Side-chain swaps in a minibinder against a Reichenbachiella lipocalin-like protein

The target is a lipocalin-like domain-containing protein from Reichenbachiella, possibly a single domain of it.

Target sequence: MKNLSPILFVLMALTACTTDQKEKTQATDRKAEQDLVGKWTNLSLLVTMKRLEESDSVLQAKEGEWERVLKIKPIETTFLKDSTFASEYYTLEGQKMNTTYGKWWVEKDSLVMLTESGETRYDFELTGNRVRFRATLDWDGDGLADDYYDGVQVRMD

Starting binder sequence: MEFFEASDLPPEIFEAIREMRKKGEKLVELKLPNGETAAIVREGDTFYVWILQPMSVRKYRVKVQ

The predicted pose of the binder on its target:
Amino acid sequence: MKNLSPILFVLMALTACTTDQKEKTQATDRKAEQDLVGKWTNLSLLVTMKRLEESDSVLQAKEGEWERVLKIKPIETTFLKDSTFASEYYTLEGQKMNTTYGKWWVEKDSLVMLTESGETRYDFELTGNRVRFRATLDWDGDGLADDYYDGVQVRMD
Amino acid sequence: MEFFEASDLPPEIFEAIREMRKKGEKLVELKLPNGETAAIVREGDTFYVWILQPMSVRKYRVKVQ
């Protein structure tokens, strides 16, 4: 009897199927990363937060309203090919407030951003020179991930 | 609502505001214990605070007498 055992054949078949799906998913993630590389700035923001009081708290800056609502310039975020990012913050007068650094990648259609404060994951949709990021976050640090983020950015470069 | 409630701010922010008043500083940044960064801008007796997040901010207003 020279046949492979049924158990060995099944394991080899499962490994081949798993490898094929993983390669397809990784190629899609790498394409999305290539599309995100570059410099972006905010157009709009909507954050809906659950509060202890009667109604949800909403922070909304529609397109054209960013500076009036947030009292700072739109954030400038650069995603680099080396999996690092930088976000630059300026006062309305143009004075640099901070540059925040971290790492980024795409995993199963989600943007992952990692800083000293932790990991944040966003669903994103690219359309032309615009990207929409959406996430459910624990934005106020109370252990409940019931805050909703929805932001649109436009390519600067 | 434009601003989050100042009572949610960590004590390090209030310490920084006291130092800004003493030194006459108008813009300060500091790292918080949780790894987030805060930026504080003074306009008269009012201090505007942003907690910086990769693609967003939380903003607060602290008025001192």
């Amino acid at each position: 009897m020279k046949n492979l055992s049924p158990i060995l054949f099944v394991l080899m078949a499962l490994t081949a199927c798993t490898t094929d799906q993983k390669e397809k998913t990784q190629a899609t993630d790498r394409k999305a990363e290539q599309d995100l590389v570059g410099k972006w700035t905010n157009l709009s923001l909507l954050v809906t937060m659950k509060r202890l009081e009667e109604s949800d708290s909403v922070l909304q800056a529609k397109e054209g309203e960013w500076e009036r609502v947030l009292k700072i310039k739109p954030i400038e975020t650069t995603f680099l090919k080396d999996s690092t990012f930088a976000s630059e913050y300026y006062t309305l007068e143009g004075q640099k407030m901070n540059t925040t650094y971290g790492k980024w990648w795409v995993e199963k259609d989600s943007l992952v951003m990692l800083t000293e404060s932790g990991e944040t994951r966003y669903d994103f949709e690219l359309t032309g020179n615009r990207v929409r990021f959406r996430a459910t976050l624990d934005w106020d640090g109370d252990g409940l991930a019931d805050d909703y983020y929805d932001g649109v950015q436009v390519r600067m470069d | 609502m434009e601003f989050f409630e100042a009572s949610d701010l960590p004590p390090e922010i209030f310490e920084a505001i006291r130092e800004m008043r003493k030194k006459g500083e108008k813009l300060v940044e500091l790292k918080l214990p949780n790894g987030e960064t805060a930026a504080i801008v003074r306009e008269g007796d009012t201090f505007y605070v942003w907690i910086l997040q990769p693609m967003s901010v939380r903003k607060y207003r602290v008025k001192v007498q």

Every complex described here is a computed model, and every binding outcome is a prediction rather than a measurement.

The starting binder serves as the template until a variant improves on it. The first variant has alanine in place of the binder's Leu27, and is predicted to bind more weakly. Leucine reaches from the first strand to the target's Gln95 and Met97, whereas alanine makes no lasting contact. The neighboring binder residue Ala39 loses Met97 too, which suggests that the leucine helps hold this patch together.

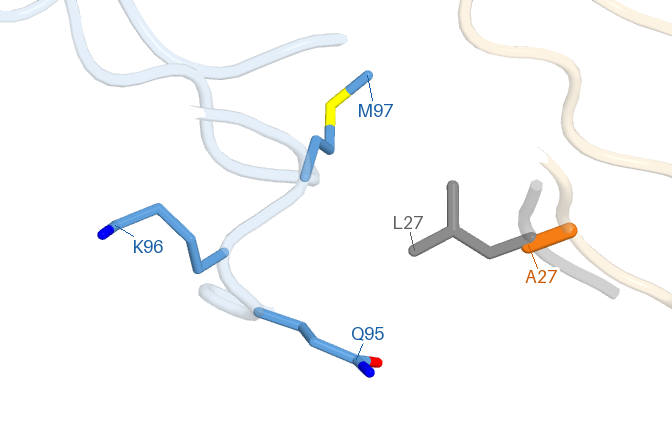
Alanine in place of binder Leu27 near target Gln95, Lys96 and Met97, with the old side chain in gray, the new one in orange and target residues in blue. Each close-up shows one of several predicted models, with close polar atoms joined by dashes; some don't hold up in repeat predictions, and the text doesn't count them.

Valine in place of Ala39, on the binder's second strand, is predicted to be neutral. Both side chains rest against the target's Met97, while binder Leu27 loses its contact with that methionine. There seems to be room for a slightly larger nonpolar group but no net reward, and the template keeps its alanine.

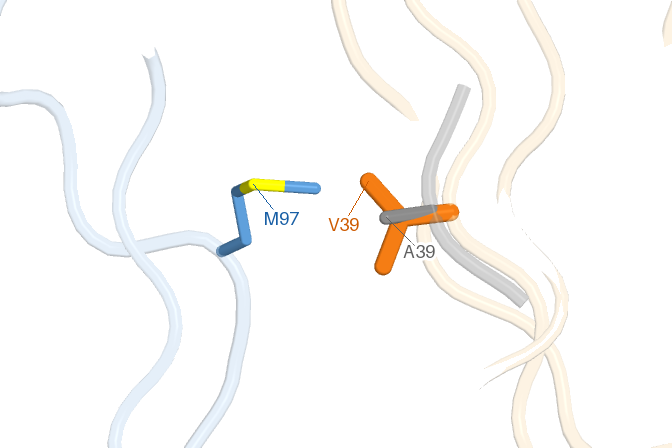
Valine in place of binder Ala39, beside target Met97.

With proline in place of Leu27, the variant comes out far behind in the prediction. The contacts with target Gln95 and Met97 disappear, as they do with alanine, and binder Leu52 also leaves target Asn98. Proline lacks a backbone amide hydrogen and fits poorly in most strands, which may add to the cost.

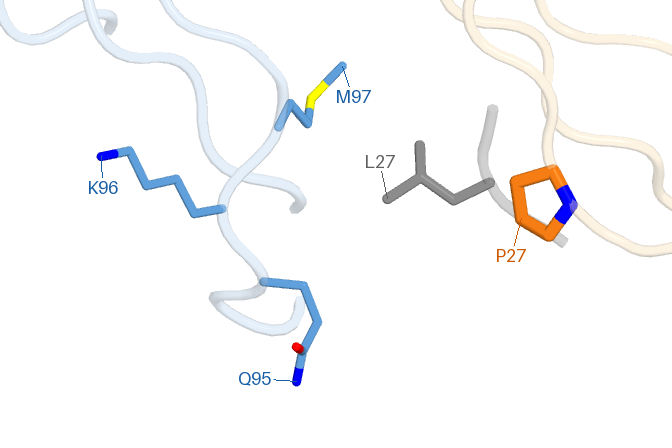
Proline in place of binder Leu27, with target Gln95, Lys96 and Met97.

Leucine in place of Gln53, at the end of the binder's third strand, is predicted to be beneficial. Glutamine lies against the target's Trp139 and hydrogen bonds to it. Leucine gives up that bond but keeps the packing, along with a backbone hydrogen bond to target Tyr89. A nonpolar side chain probably suits the broad indole ring better and costs less to take out of water. This variant becomes the template.

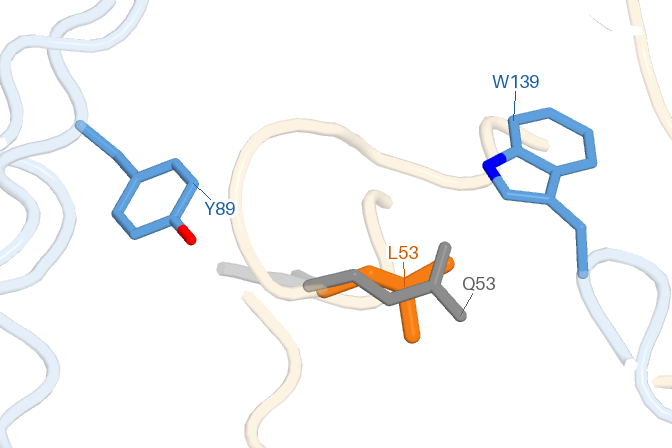
Leucine in place of binder Gln53, with target Tyr89 and Trp139.

Histidine in place of Pro54, in the adjoining binder loop, gives a predicted loss. Proline touches the target's Met113, and its backbone hydrogen bonds to Tyr122. Histidine keeps Met113, reaches Thr115 and hydrogen bonds to Thr120, but the Tyr122 bond goes. The added contacts may not make up for proline's ability to fix the shape of the turn.

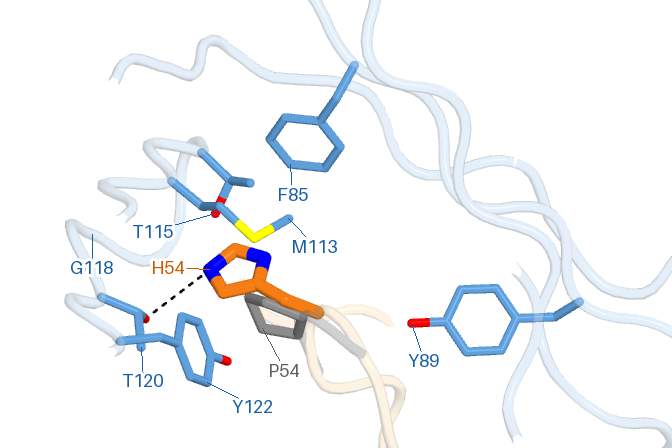
Histidine in place of binder Pro54, among target Met113, Thr115, Thr120 and Tyr122.

Threonine in place of the binder's Leu27 is predicted to be strongly deleterious. It engages neither Gln95 nor Met97 on the target, and nearby binder Glu29 stops packing against target Asn98. Threonine is comfortable in strands, so the likelier problem is that it is too short and polar to do the leucine's job.

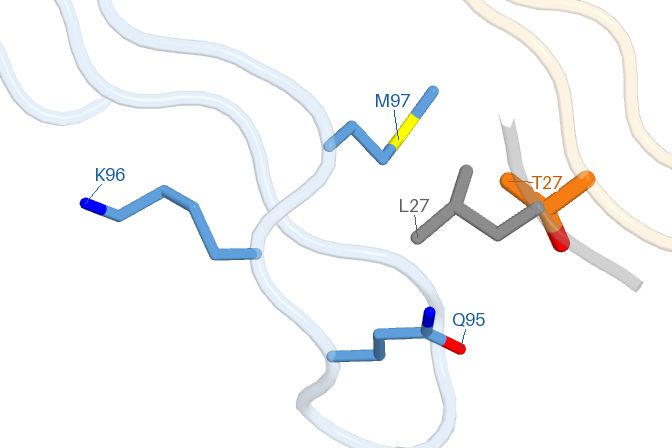
Threonine in place of binder Leu27, near target Gln95, Lys96 and Met97.

A variant with proline in place of the binder's Met55 is predicted to bind much more weakly. Methionine extends from the loop into a pocket lined by target Met113, Tyr122 and Phe133, while its backbone hydrogen bonds to Asn42 and Tyr149. Proline still touches that lining, but trades the Tyr149 bond for one to Gln153, and binder Leu53 loses both Tyr89 and Trp139 on the target. Consecutive prolines probably force the loop into a less suitable shape.

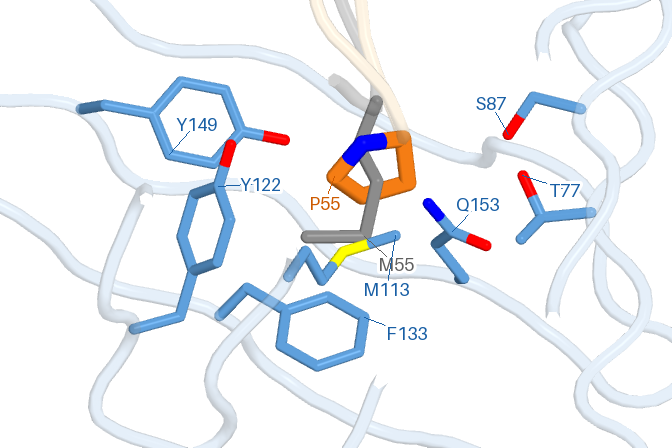
Proline in place of binder Met55, surrounded by target Thr77, Met113, Tyr122, Phe133, Tyr149 and Gln153.

Proline in place of Val41, on the binder's second strand, comes out behind in the prediction. Valine only grazes the target's Thr91, and proline sits more firmly against it. However, binder Trp50 loses its hydrogen bond to the backbone of target Leu70, so a disturbance of the sheet may outweigh the closer local fit.

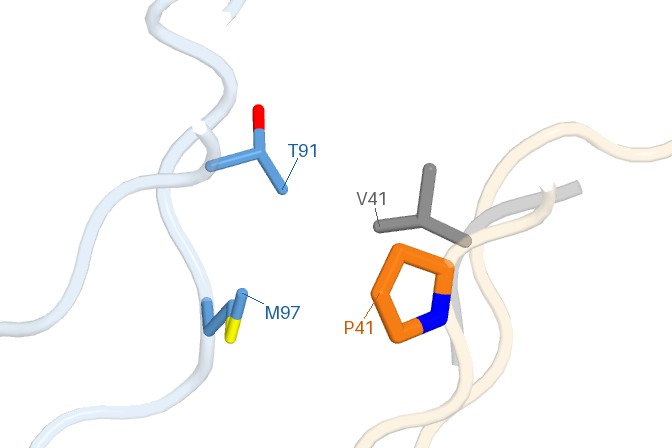
Proline in place of binder Val41, with target Thr91 and Met97.

Methionine in place of the binder's Ala39, together with lysine in place of its Arg58, brings a large predicted loss. Methionine still meets target Met97, but binder Leu27 loses Gln95, perhaps through crowding. On the fourth strand, lysine preserves arginine's packing and hydrogen bond with target Trp139 but no longer contacts the acidic Asp140. Either swap could be responsible, or both.

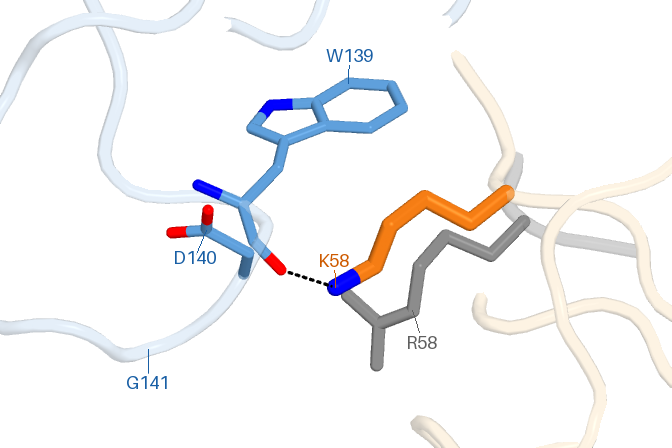
Lysine in place of binder Arg58, beside target Trp139, Asp140 and Gly141.

Lysine in place of Glu29, on the binder's first strand, is predicted to bind more tightly. Old and new side chains both lie against target Asn98 and hydrogen bond to it, so the local contacts do not explain the gain. The target carries acidic residues in this region, including Glu116, and may simply prefer a positive charge nearby. The lysine joins Leu53 in the template.

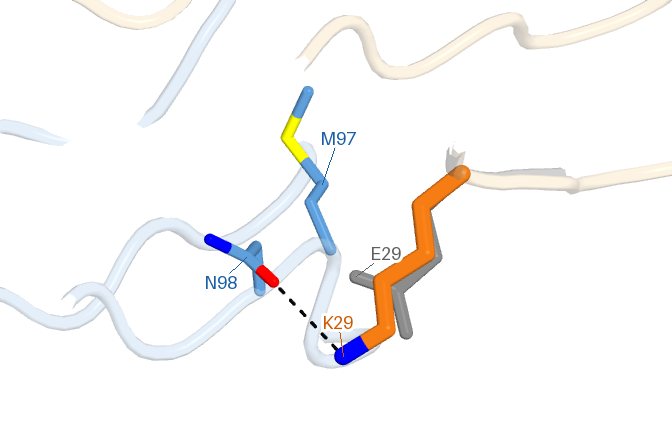
Lysine in place of binder Glu29, with target Met97 and Asn98.

On this updated template, histidine in place of the binder's Pro54 is predicted to be deleterious. Proline's backbone bond to target Tyr122 gives way to a side-chain bond, with a backbone bond to Tyr149 and contacts with Thr120, Leu137 and Trp139. Binder Ser56 meanwhile stops packing against Trp139. Histidine has now fallen short in two different arrangements, which supports the idea that proline's rigidity matters here.

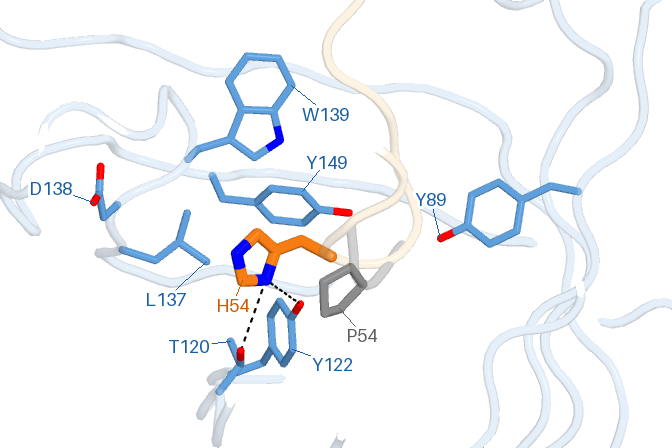
Histidine in place of binder Pro54, among target Thr120, Tyr122, Leu137, Trp139 and Tyr149.

Asparagine in place of Glu36, on the binder's second strand, leaves the variant far behind in the prediction. Glutamate only brushes the target's Ser117, whereas asparagine forms a hydrogen bond to it. The contacts offer no explanation for the loss, and a new hydrogen bond is evidently no guarantee of a better prediction.

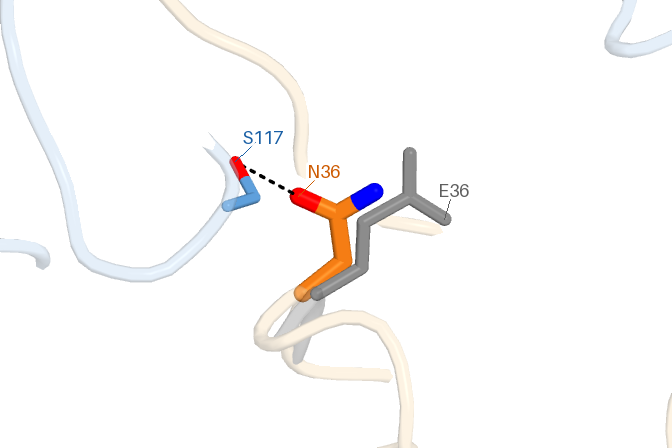
Asparagine in place of binder Glu36, next to target Ser117.

Tyrosine in place of the binder's Phe4, combined with serine in place of its Ala39, is predicted to weaken binding greatly. Phenylalanine spans target Met49, Trp139 and Asp140, while tyrosine retains only Met49. Serine adds a hydrogen bond to the backbone of target Met97, but binder Lys29 loses its bond to Asn98, and binder Ser56 lets go of Trp139. Both swaps put a hydroxyl on a nonpolar side chain, and their effects cannot be separated.

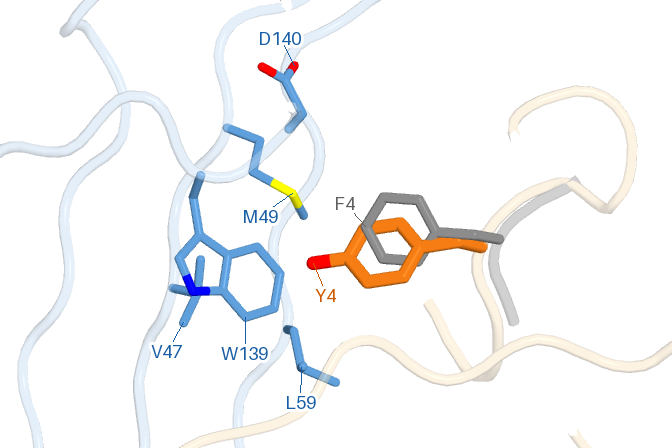
Tyrosine in place of binder Phe4, with target Met49, Trp139 and Asp140.

Alanine in place of Ser56, at the start of the binder's fourth strand, is a predicted loss. Alanine still touches the target's Trp139 but cannot form serine's hydrogen bond to it, and binder Arg58 loses target Asp140. The small hydroxyl probably helps position this strand against the target loop.

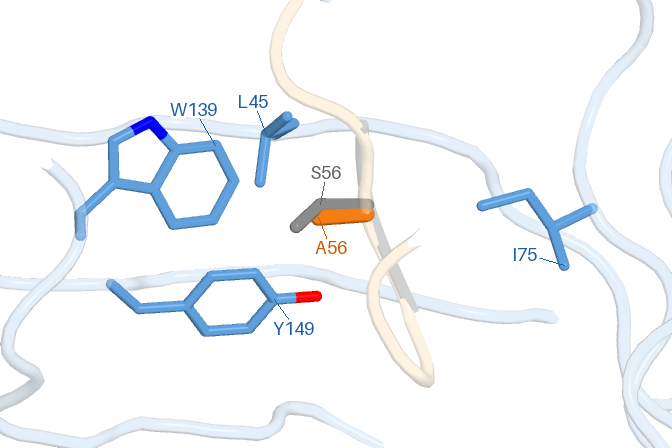
Alanine in place of binder Ser56, among target Leu45, Ile75, Trp139 and Tyr149.

Arginine in place of Lys59, farther along the same binder strand, is predicted to bind far more weakly. Lysine lies along target Leu70 and hydrogen bonds to the backbone of Val69. Arginine loses that bond and contacts Leu70 and Lys71 instead. Bringing its bulky positive group close to a target lysine may be what makes this conservative swap costly.

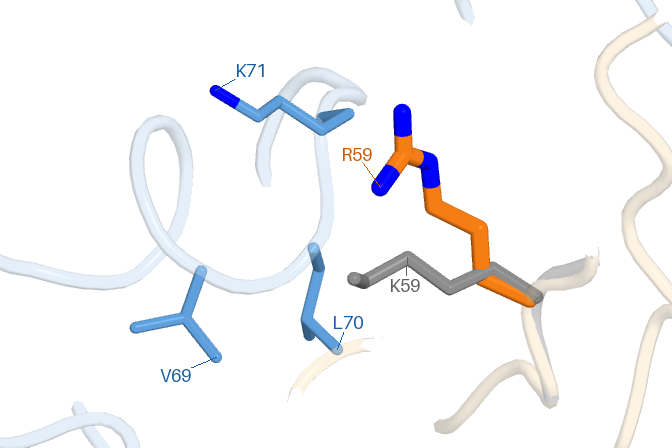
Arginine in place of binder Lys59, with target Val69, Leu70 and Lys71.

Proline in place of the binder's Ala39 produces a large predicted loss. The contact with target Met97 survives, but on the fourth strand binder Val57 loses target Ile72 and Tyr89, and Ser56 loses its bond to Trp139. Such distant changes suggest that a proline within the sheet alters how the whole binder sits.

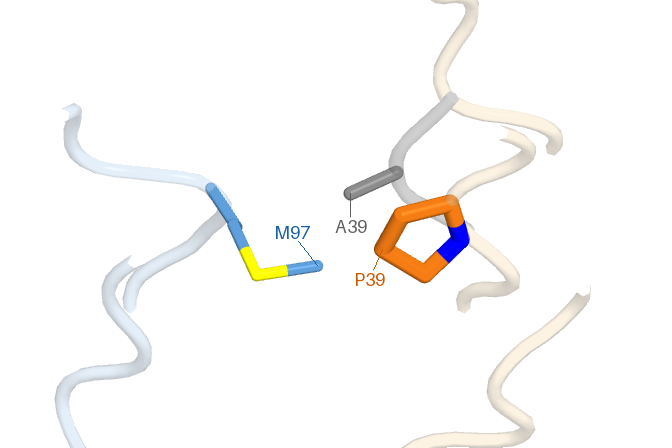
Proline in place of binder Ala39, against target Met97.

Tyrosine in place of the binder's Leu27, with glutamine in place of its Asn34, comes out a long way behind in the prediction. Tyrosine exchanges leucine's contact with target Gln95 for a hydrogen bond to the Met97 backbone, and binder Ala39 loses Met97. Residue 34, in a loop, only skims target Glu116 and Ser117 in either form. The earlier losses at position 27 make tyrosine the likelier cause, though this pairing cannot establish it.

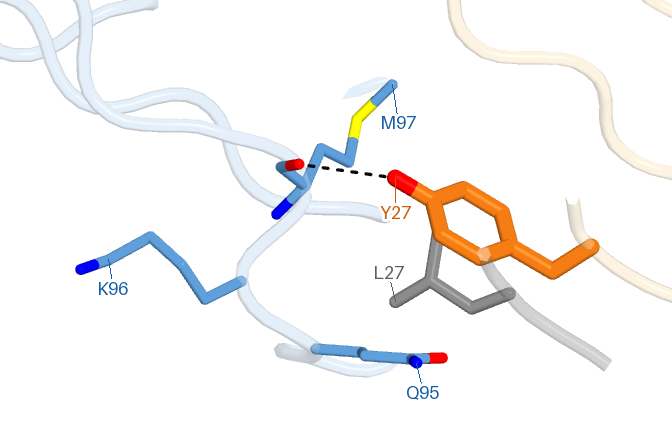
Tyrosine in place of binder Leu27, near target Gln95, Lys96 and Met97.

Phenylalanine in place of the binder's Met55, with leucine in place of its Lys59, gives a predicted gain. Phenylalanine keeps the backbone bonds to target Asn42 and Tyr149 and the contacts with Met113, Tyr122 and Phe133, and also reaches Thr77, Phe79, Leu111 and Gln153. The ring appears to fill this largely hydrophobic pocket more completely. Leucine gives up the bond to target Val69 and touches Leu70 and Lys71, as arginine does, but without a positive charge. Binder Phe3 and Tyr48 also settle against Lys71. Neither swap can be credited alone, and both are carried forward.

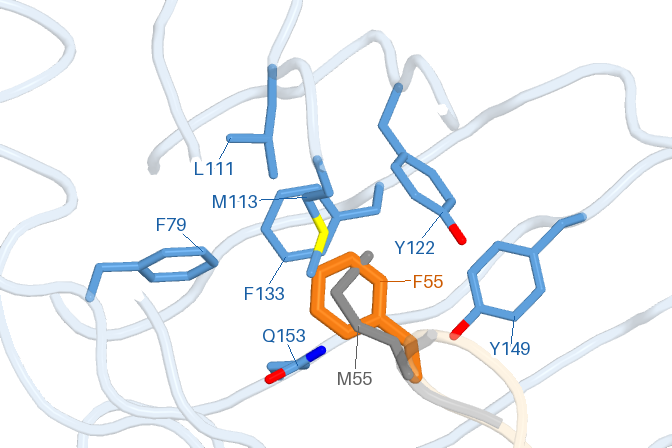
Phenylalanine in place of binder Met55, among target Phe79, Leu111, Met113, Tyr122, Phe133, Tyr149 and Gln153.

This variant, carrying Lys29, Leu53, Phe55 and Leu59, is the best of the run. It is predicted to bind much more tightly than the starting binder, and its interface is modeled with confidence.

Final binder sequence: MEFFEASDLPPEIFEAIREMRKKGEKLVKLKLPNGETAAIVREGDTFYVWILLPFSVRLYRVKVQ

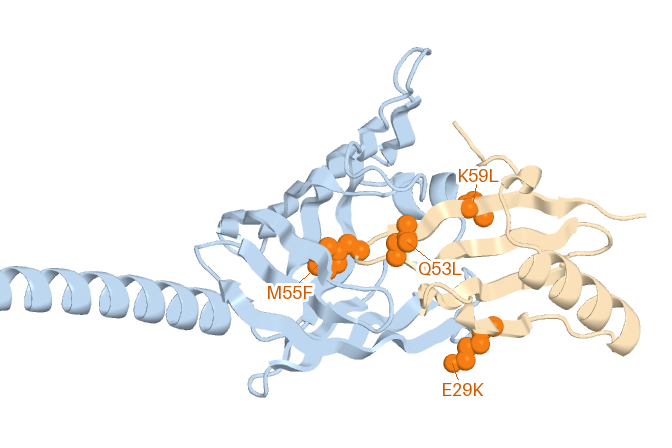
The whole final complex, with the target in pale blue, the binder in pale orange and the side chains that differ from the start as orange spheres.

The predictions favor a binder that seats a large hydrophobic side chain at position 55 in the target pocket formed by Phe79, Leu111, Met113, Tyr122 and Phe133, with proline at 54 shaping the turn. Around the target's Trp139, they favor leucine at binder position 53 and the serine hydroxyl at 56, with Phe4 and Arg58 retained, although those two were changed only alongside other swaps. The target stretch from Leu70 to Ile72 is covered by binder Trp50 and Val57, both untested, and by Leu59, favored in combination with Phe55. Along the target's Gln95 to Asn98, the preferred binder residues are leucine at 27, lysine at 29 and a small nonpolar side chain at 39.

The predictions argue against proline at binder positions 27, 39, 41 and 55, short replacements for Leu27, histidine at 54, asparagine at 36 and arginine at 59. Extra hydrogen bonds are not reliably rewarded, and the models mostly favor well-fitted nonpolar side chains on an undisturbed sheet and loop.